# A nanobody on a HicB-like antitoxin: reading the interface residue by residue

The surface covered here had two characters side by side. One part was a helical stretch with a greasy stripe flanked by acidic residues; the other was a patch of strands and loops carrying more acid, a histidine and a methionine. The target was a HicB-like antitoxin domain-containing protein from an unclassified member of Candidatus Peregrinibacteria. HicB proteins are known for neutralising HicA toxins.

Every structure and every outcome below was computed by a prediction model, and none was measured in a laboratory.

Target sequence: METPTLIGRRLFVDFTLPYLLYIDKILMFKIFTMKTIQFTVYIEQDEDGMFVGSIPAVPSCHAEGKTQAGMMKNLEEVLELCLRNVNKKEVMRTKFIGIQNLELSNA

Starting nanobody: QVQLVESGGGLVQVGGSLRLSCVVSGSFRRILIMGWYRQAPGKRREMVADILSNGNTEYAGSVKGRFTISRDNAKKTSYLQMNNVKPEDTGVYYCRLLSSADYWGQGTQVTVSS

In silico complex, binder last:
């Protein structure tokens, strides 16, 4: 039985090489999965307490609801219709990066 | 109070045409989807057609190419043009409006006779 006593690579490489080669073959196994299309939803609550959601990447795609969950359910239905007869590649040309605030002083 | 009033239902011969109308009245928020659903006796209510405020449409496969939904946003009215009707199109047709919530009309009977 061999005891690994070296911080170096020689003993570790000799003992682990078959597993590294096996792991490389697993990494070369390419798993193509159909992924769901994700859209960023911008959500506000208006002065009446109504939740209002919109999808900036999809023109005129917005919905409302008394609850956030209800609004999201309505928005999913609206989104399906918004995407009817459109080129999905053109809708997905942009990538969401983040949200930042700009402040203006009123003096 | 939101009200949806359907009209234009009735008896139509196989292969014929019929036009349904739905007028929306009352106090409501923005209209997102106007649609038509139908229910035959002993069956679930099913979607027939939906139209988004931008004009995009969706149809049930059984009516595609025969029925056309349209809307007039100024009149707050949706229309269902039913062409080449078949016996299986018989049922109660309900107008649907999606705003902040779902609203439904009382329904109008369409009967296709041979």
């Amino acid at each position: 039985m061999e005891t690994p006593t070296l911080i170096g690579r020689r003993l570790f490489v000799d003992f682990t090489l078959p597993y590294l080669l096996y792991i490389d073959k697993i990494l070369m196994f390419k798993i193509f999965t159909m992924k769901t299309i994700q859209f960023t939803v911008y959500i506000e609550q208006d002065e009446d307490g109504m939740f209002v959601g919109s999808i900036p990447a999809v023109p005129s795609c917005h919905a409302e609801g008394k609850t956030q969950a209800g609004m999201m359910k309505n928005l999913e239905e609206v989104l399906e219709l918004c995407l009817r007869n459109v080129n999905k590649k053109e809708v997905m040309r942009t990538k969401f990066i983040g949200i930042q605030n700009l402040e203006l002083s009123n003096a | 109070q939101v009200q949806l009033v359907e009209s234009g239902g009735g008896l139509v011969q196989v292969g014929g045409s019929l036009r349904l109308s739905c007028v929306v009245s009352g106090s409501f928020r923005r209209i997102l989807i106007m649609g038509w659903y139908r229910q035959a006796p002993g069956k679930r209510r099913e979607m027939v057609a939906d139209i988004l405020s931008n004009g995009n449409t969706e149809y049930a496969g059984s009516v595609k190419g025969r029925f056309t939904i349209s809307r007039d946003n100024a009149k707050k009215t949706s229309y269902l043009q039913m062409n080449n009707v078949k016996p299986e199109d018989t049922g109660v047709y309900y107008c649907r409006l999606l705003s902040s919530a779902d609203y439904w009309g009382q329904g109008t009977q369409v009967t296709v006779s041979s």

Residues were numbered sequentially along each chain, not by an antibody scheme. In the starting model, CDR1 of the binder placed R29 among the target's D46, D48 and E64, R30 on H62, L32 on A63 and V78, and I33 on E77, V78 and L81. From CDR2, D50 and L52 lay on L81, and N56 bonded to the helix backbone. From CDR3, R96 paired with E77, L98 met N74, and S100 sat by M50 and E64.

Each design was compared with the working design, the best so far. It took over that role only if it was superior by the score; otherwise its mutations were dropped.

## CDR1 position 32, facing A63 and V78

The first design, L32→Y/R96→H, was inferior by the score. In the working design, the binder's L32 rested on the target's A63 and V78, while R96 in CDR3 formed a salt bridge with E77. The model gave no pose for the variant that could be trusted, so its new contacts are unknown. A likely factor was charge: histidine is mostly neutral at physiological pH and makes a weaker partner for E77 than arginine.

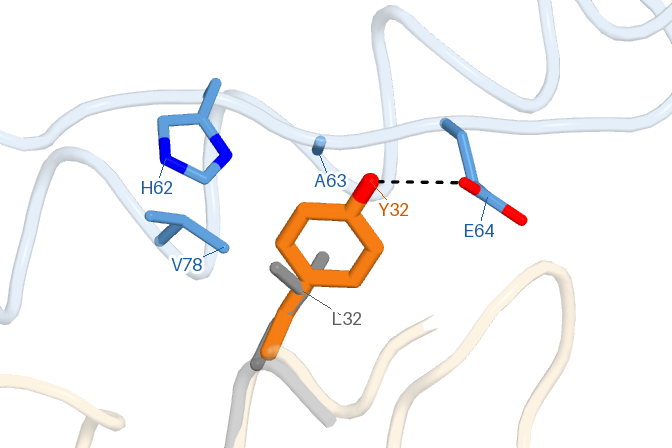
Close-up of L32→Y near the target's H62, A63, E64 and V78, with the old side chain in gray, the new one in orange and the target in blue. In every panel, a dashed line is a polar contact in that particular model; only those that persist from model to model count as bonds in the text.

Next came L32→Y/D50→E/S100→T, which was level with the working design by the score and was not carried forward. Here the contacts could be read. Y32 left V78 but touched H62, A63 and E64 and hydrogen-bonded to E64. E50 stayed on L81. T100 kept the backbone hydrogen bond to N74 and gained one to E64. These additions brought no net gain, and the contacts don't say why.

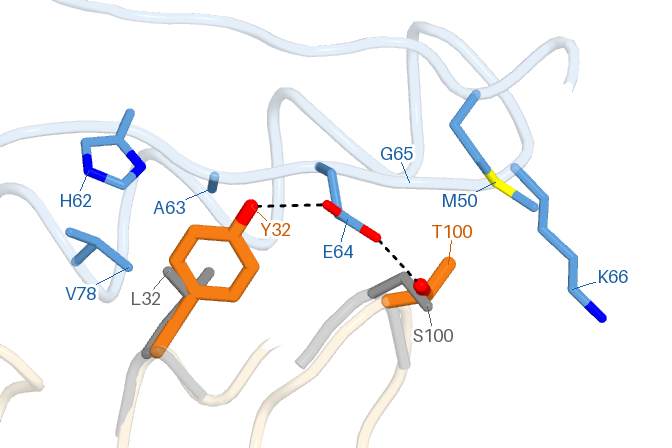
Close-up of L32→Y and S100→T, with the target's M50, H62, A63, E64, G65, K66 and V78.

The design L32→T/S100→K was inferior by the score. L32 had offered a greasy side chain to A63 and V78; S100, in CDR3, had touched M50 and E64 and bonded through its backbone to N74. The variant's pose was too uncertain to interpret. Threonine is smaller and more polar than leucine, which probably suited the greasy contact less well. Lysine's charge might have been expected to favor E64, but no such benefit showed.

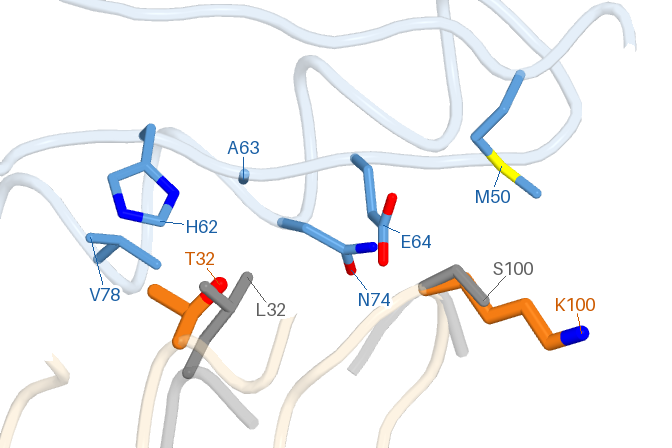
Close-up of L32→T and S100→K, with the target's M50, H62, A63, E64, N74 and V78.

## The CDR3 tip, near M50, E64 and N74

With S99→Y/S100→N, the design was again inferior by the score. S99 had only grazed the target's E64 and N74, whereas its neighbor S100 made firmer contact with M50 and E64. No reliable pose emerged. Tyrosine is far bulkier than serine, so crowding at this tip was a plausible cause, though S100→N changed at the same time.

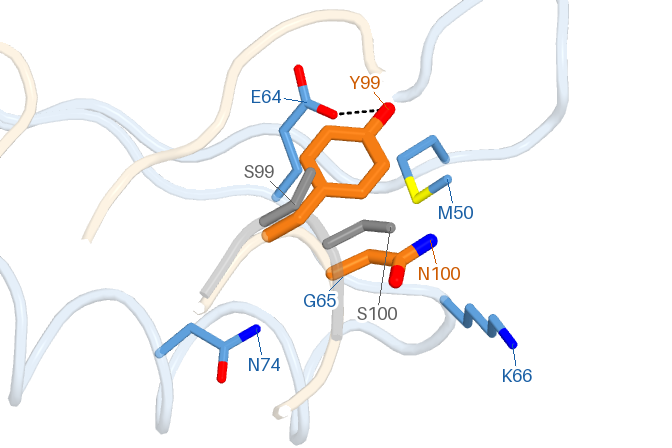
Close-up of S99→Y and S100→N, with the target's M50, E64, G65, K66 and N74.

The design R29→Y/N56→L/L98→T touched all three CDRs and was inferior by the score. Before the change, R29 bridged to D46, D48 and E64, the side chain of N56 hydrogen-bonded to the backbone of L81 and C82, and L98 lay against N74. The new arrangement could not be resolved. Tyrosine has no positive charge to offer the acids, and leucine cannot form the hydrogen bonds of asparagine; either loss may have contributed.

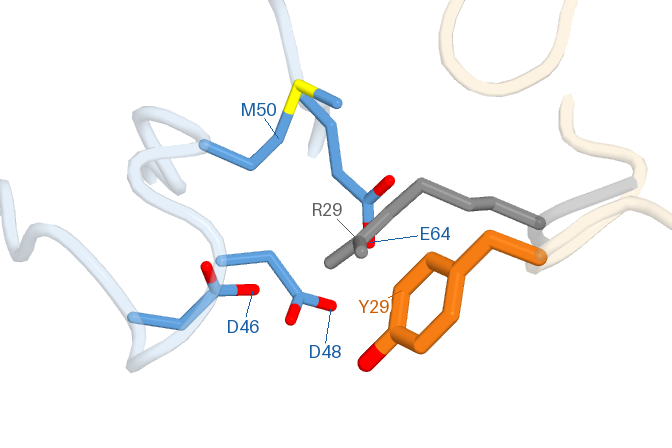
Close-up of R29→Y, laid onto the earlier design's pose, with the target's D46, D48, M50 and E64.

## The helix, from E77 to C82

L32→G/L52→V was inferior by the score. L32 had covered A63 and V78, and L52, in CDR2, had covered L81 and C82. Contacts in the variant could not be read with confidence. Both replacements were smaller, so the likeliest explanation was lost greasy contact, with no way to divide the blame.

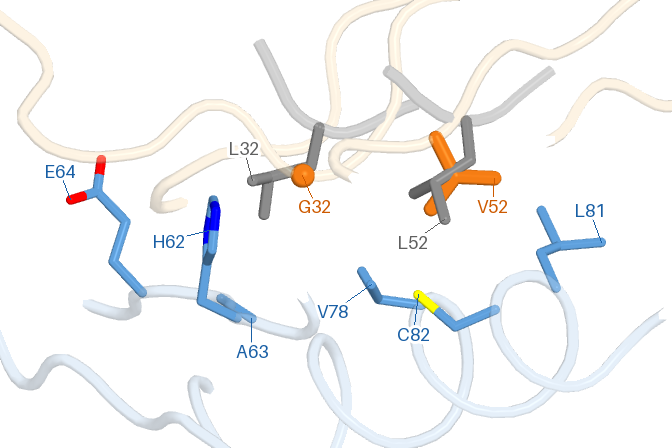
Close-up of L32→G and L52→V, with the target's H62, A63, E64, V78, L81 and C82.

The design I33→L/D50→Y/R96→N was inferior by the score. I33 had sat on E77, V78 and L81. D50 had touched L81 but lay close to E77, a like charge, and R96 had formed a salt bridge with that same E77. The model did not settle on a dependable pose. I33→L was a mild swap between greasy residues, so the loss of arginine's charge opposite E77 seemed the more probable problem.

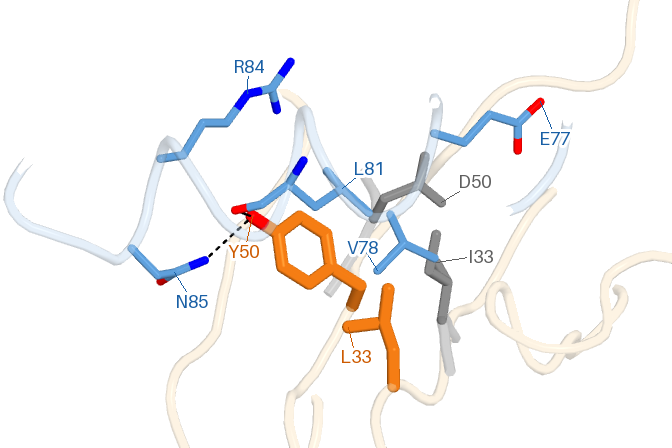
Close-up of I33→L and D50→Y, with the target's E77, V78, L81, R84 and N85.

By the score, D50→F/R96→Y was inferior too. It removed the awkward acid beside E77, but also the arginine that paired with E77. Again the pose was too doubtful to give new contacts. Neither aromatic residue carries a positive charge, so E77 was probably left without its partner.

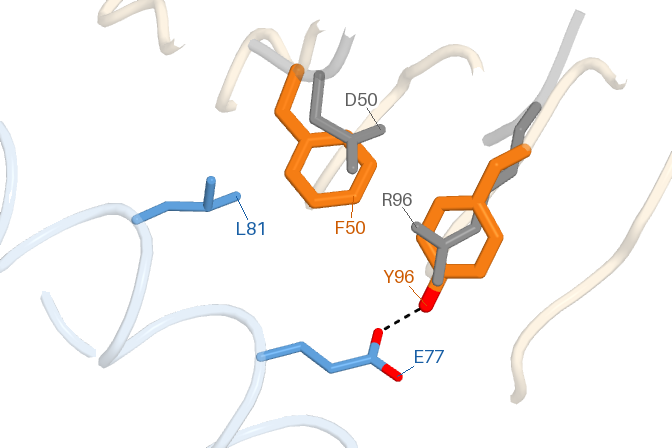
Close-up of D50→F and R96→Y, with the target's E77 and L81.

## The acidic corner, D46, D48 and E64

R29→Y/I33→Y gave a design that was inferior by the score. R29 had engaged the three acids and touched M50, while I33 had covered the greasy part of the helix. No firm pose was available. The lost positive charge at 29 was a reasonable suspect, but the bulkier, more polar tyrosine at 33 could also have hurt.

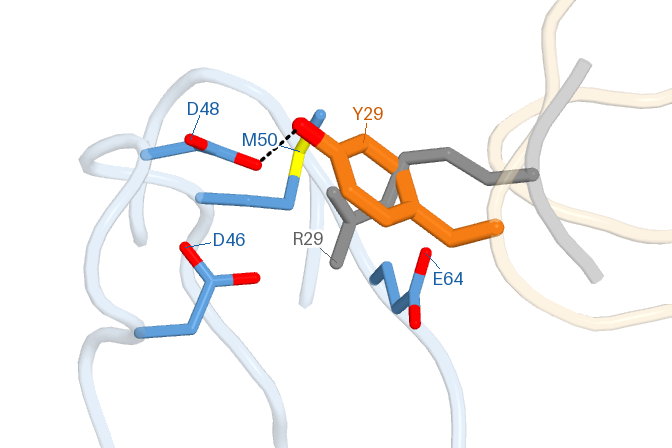
Close-up of R29→Y, with the target's D46, D48, M50 and E64.

In R29→Y/I33→R/N56→Q, the design was inferior by the score. The earlier contacts were R29 with the acids, I33 with E77, V78 and L81, and N56 with the backbone of L81 and C82. What replaced them could not be determined. Arginine at 33 put a charge where a greasy side chain had faced V78 and L81, a probable mismatch despite E77 nearby. Glutamine kept the amide of asparagine but was longer.

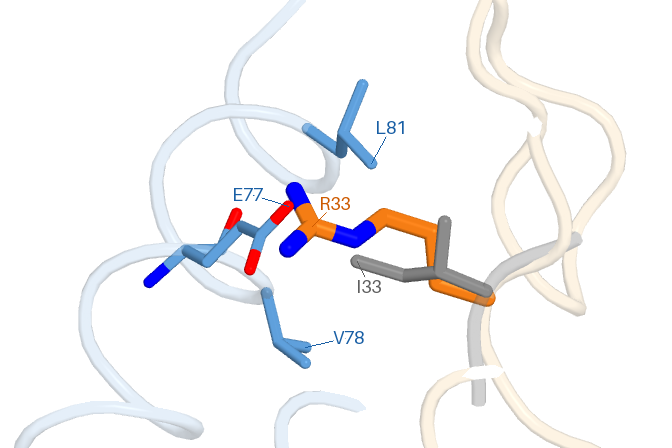
Close-up of I33→R, laid onto the earlier design's pose, with the target's E77, V78 and L81.

The design R29→K/E58→Y kept a positive charge at 29, yet was inferior by the score. R29 had bridged to D46, D48 and E64; E58, in CDR2, had lain near E80, a like charge. The variant's pose was not trustworthy. Lysine's single amine may serve a cluster of acids less well than arginine's broader charged group, but E58→Y could equally have been responsible.

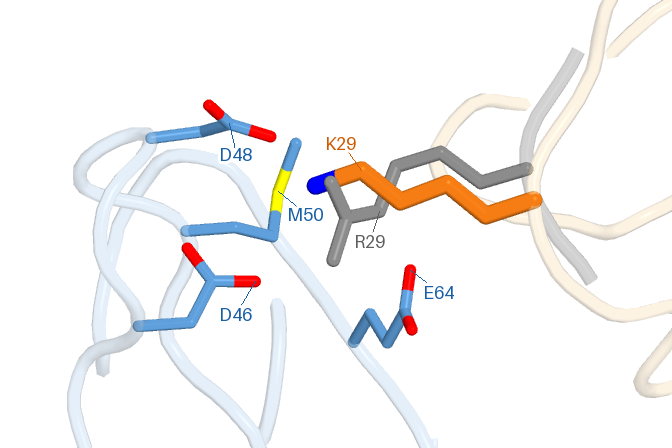
Close-up of R29→K, laid onto the earlier design's pose, with the target's D46, D48, M50 and E64.

R29→N/S100→Y was inferior by the score. The salt bridges of R29 and the contacts of S100 with M50 and E64 were both at stake, and no clear pose replaced them. Asparagine is uncharged, so it could not have paired with the acids as arginine did. Tyrosine at 100 was also much larger than serine.

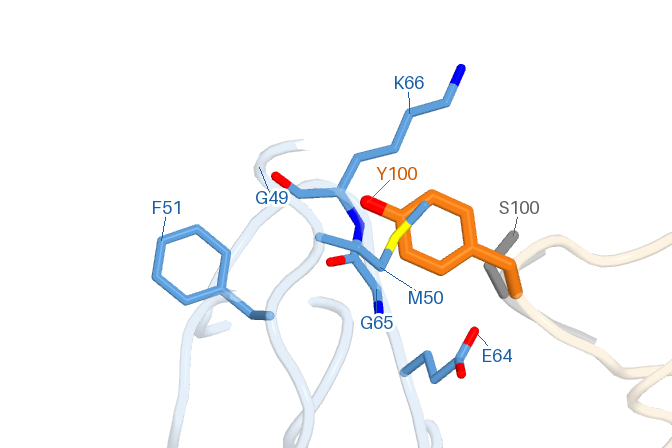
Close-up of S100→Y, laid onto the earlier design's pose, with the target's G49, M50, F51, E64, G65 and K66.

## H62, E64 and the end of the helix

L32→Y/T57→A was far superior by the score and became the working design. Y32 exchanged V78 for H62 and E64, kept A63, and hydrogen-bonded to E64. Position 57, in CDR2, only grazed L81 and R84 before and after. A polar aromatic side chain plausibly suited this mixed patch. Still, Y32 had made the same contacts in the earlier level design, so they do not fully explain the jump, and a part for T57→A cannot be excluded.

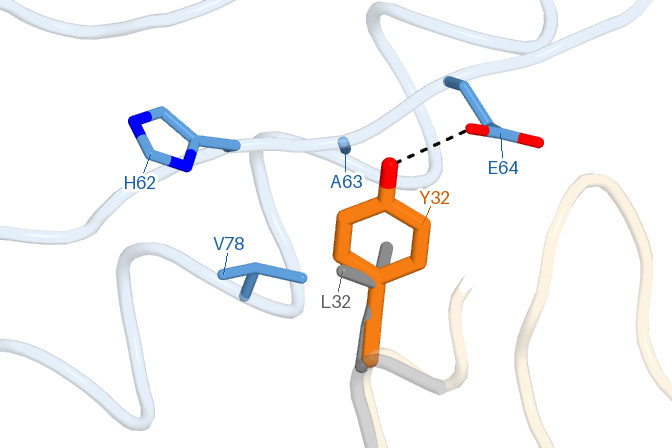
Close-up of L32→Y, with the target's H62, A63, E64 and V78.

Against this new standard, N56→I/R96→H was far inferior by the score. I56 lost the hydrogen bonds to the backbone of L81 and C82 and rested on N85 instead. H96 kept no steady contact with the target, so the salt bridge to E77 was gone. Greasy isoleucine and largely neutral histidine probably could not replace those polar links; the two effects were not separated.

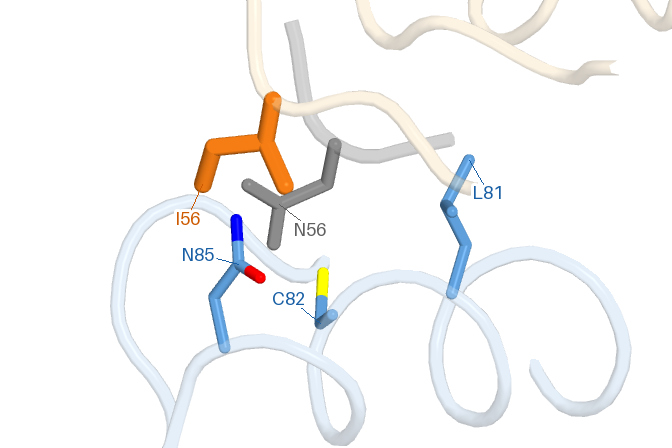
Close-up of N56→I, with the target's L81, C82 and N85.

The design F28→V/S53→D/E58→G was superior by the score and became the working design. E58 had paired with the target's R84, and glycine gave that up. In exchange, D50 formed a salt bridge with R84 and was no longer listed as crowding E77, while N54 came to rest on S60. There were costs: R30 lost its hydrogen bond to H62, and N56 its bond to the backbone of L81. Perhaps removing E58 freed R84 for D50, but positions 28 and 53, without steady contacts, changed as well.

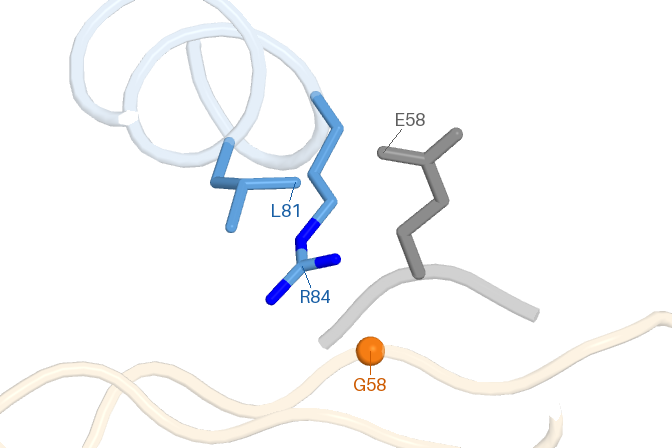
Close-up of E58→G, with the target's L81 and R84.

Y32→V/L98→Y was far inferior by the score. V32 touched H62 and V78 but lost A63, E64 and the hydrogen bond. Y98 gained hydrogen bonds to N74 and the backbone of E64, and D53 gained one to H62. Meanwhile, I33 lost E77 and V78, and S100 lost E64. The new polar contacts apparently did not make up for the losses, though which mutation caused them is unclear.

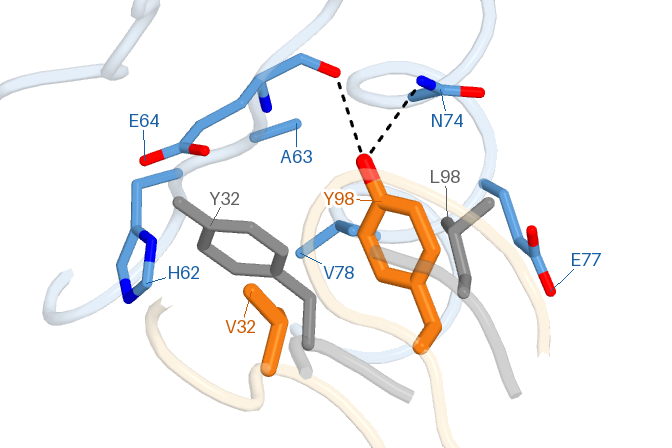
Close-up of Y32→V and L98→Y, with the target's H62, A63, E64, N74, E77 and V78.

The design R30→K/I31→M was superior by the score and became the working design. K30 still grazed H62 but no longer E64, and position 31 had no steady contact either way. The visible gain was elsewhere, in a hydrogen bond from D53 to H62. That bond had also appeared in the far inferior design just before, so it is at best part of the explanation.

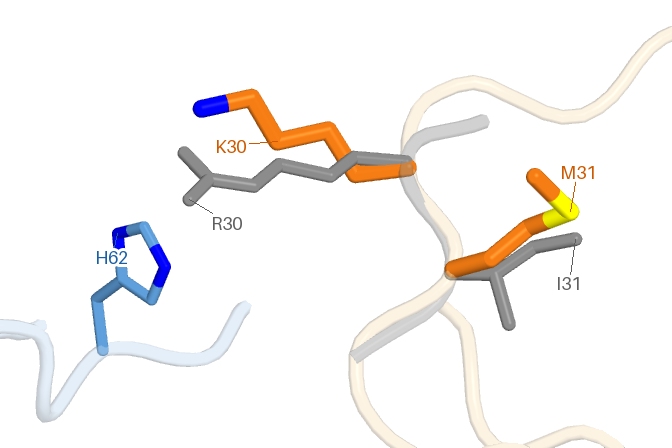
Close-up of R30→K and I31→M, with the target's H62.

## The assembled interface

The best design overall carried F28→V, R30→K, I31→M, L32→Y, S53→D, T57→A and E58→G. It was far superior to the starting nanobody by the score, with a predicted interface of moderate confidence.

Final nanobody: QVQLVESGGGLVQVGGSLRLSCVVSGSVRKMYIMGWYRQAPGKRREMVADILDNGNAGYAGSVKGRFTISRDNAKKTSYLQMNNVKPEDTGVYYCRLLSSADYWGQGTQVTVSS

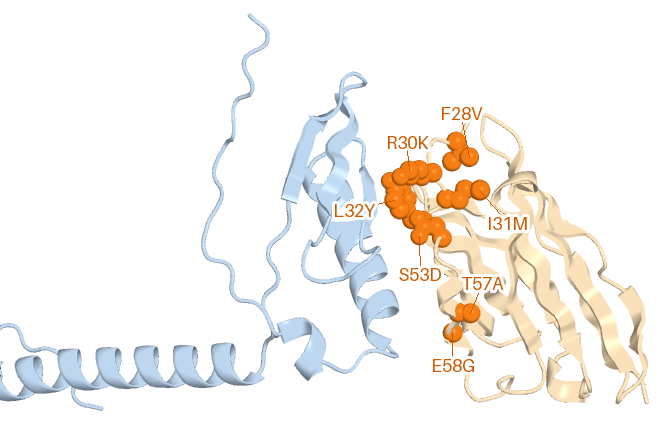
The whole final complex, with the target in pale blue, the binder in pale orange and the side chains that differ from the start as orange spheres.

## What this target wants from a binder

The predictions favor arginine at 29, facing D46, D48 and E64, and arginine at 96, facing E77. Every replacement tried at either position came in an inferior design, even lysine at 29, but always with other mutations. Tyrosine at 32 fits the patch of H62, A63 and E64; threonine, glycine and valine there all appeared in inferior designs.

Along the helix, the predictions favor greasy side chains at 33 and 52, over V78, L81 and C82. Asparagine at 56 also looks worth keeping, although its side-chain bond to L81 was lost in a superior design. An acid at 50 seems most useful when it can reach R84, and glycine at 58 may help by leaving R84 free.

At the CDR3 tip, small serine at 100 is the safer choice. Threonine was tolerated in a level design, while lysine, asparagine and tyrosine came in inferior ones. Leucine at 98 has support too, with the same caution about combined mutations.

What to avoid is losing positive charge opposite the acids, putting charge against the greasy helix stripe, and adding bulk at the CDR3 tip. New hydrogen bonds alone are no guarantee of a better prediction.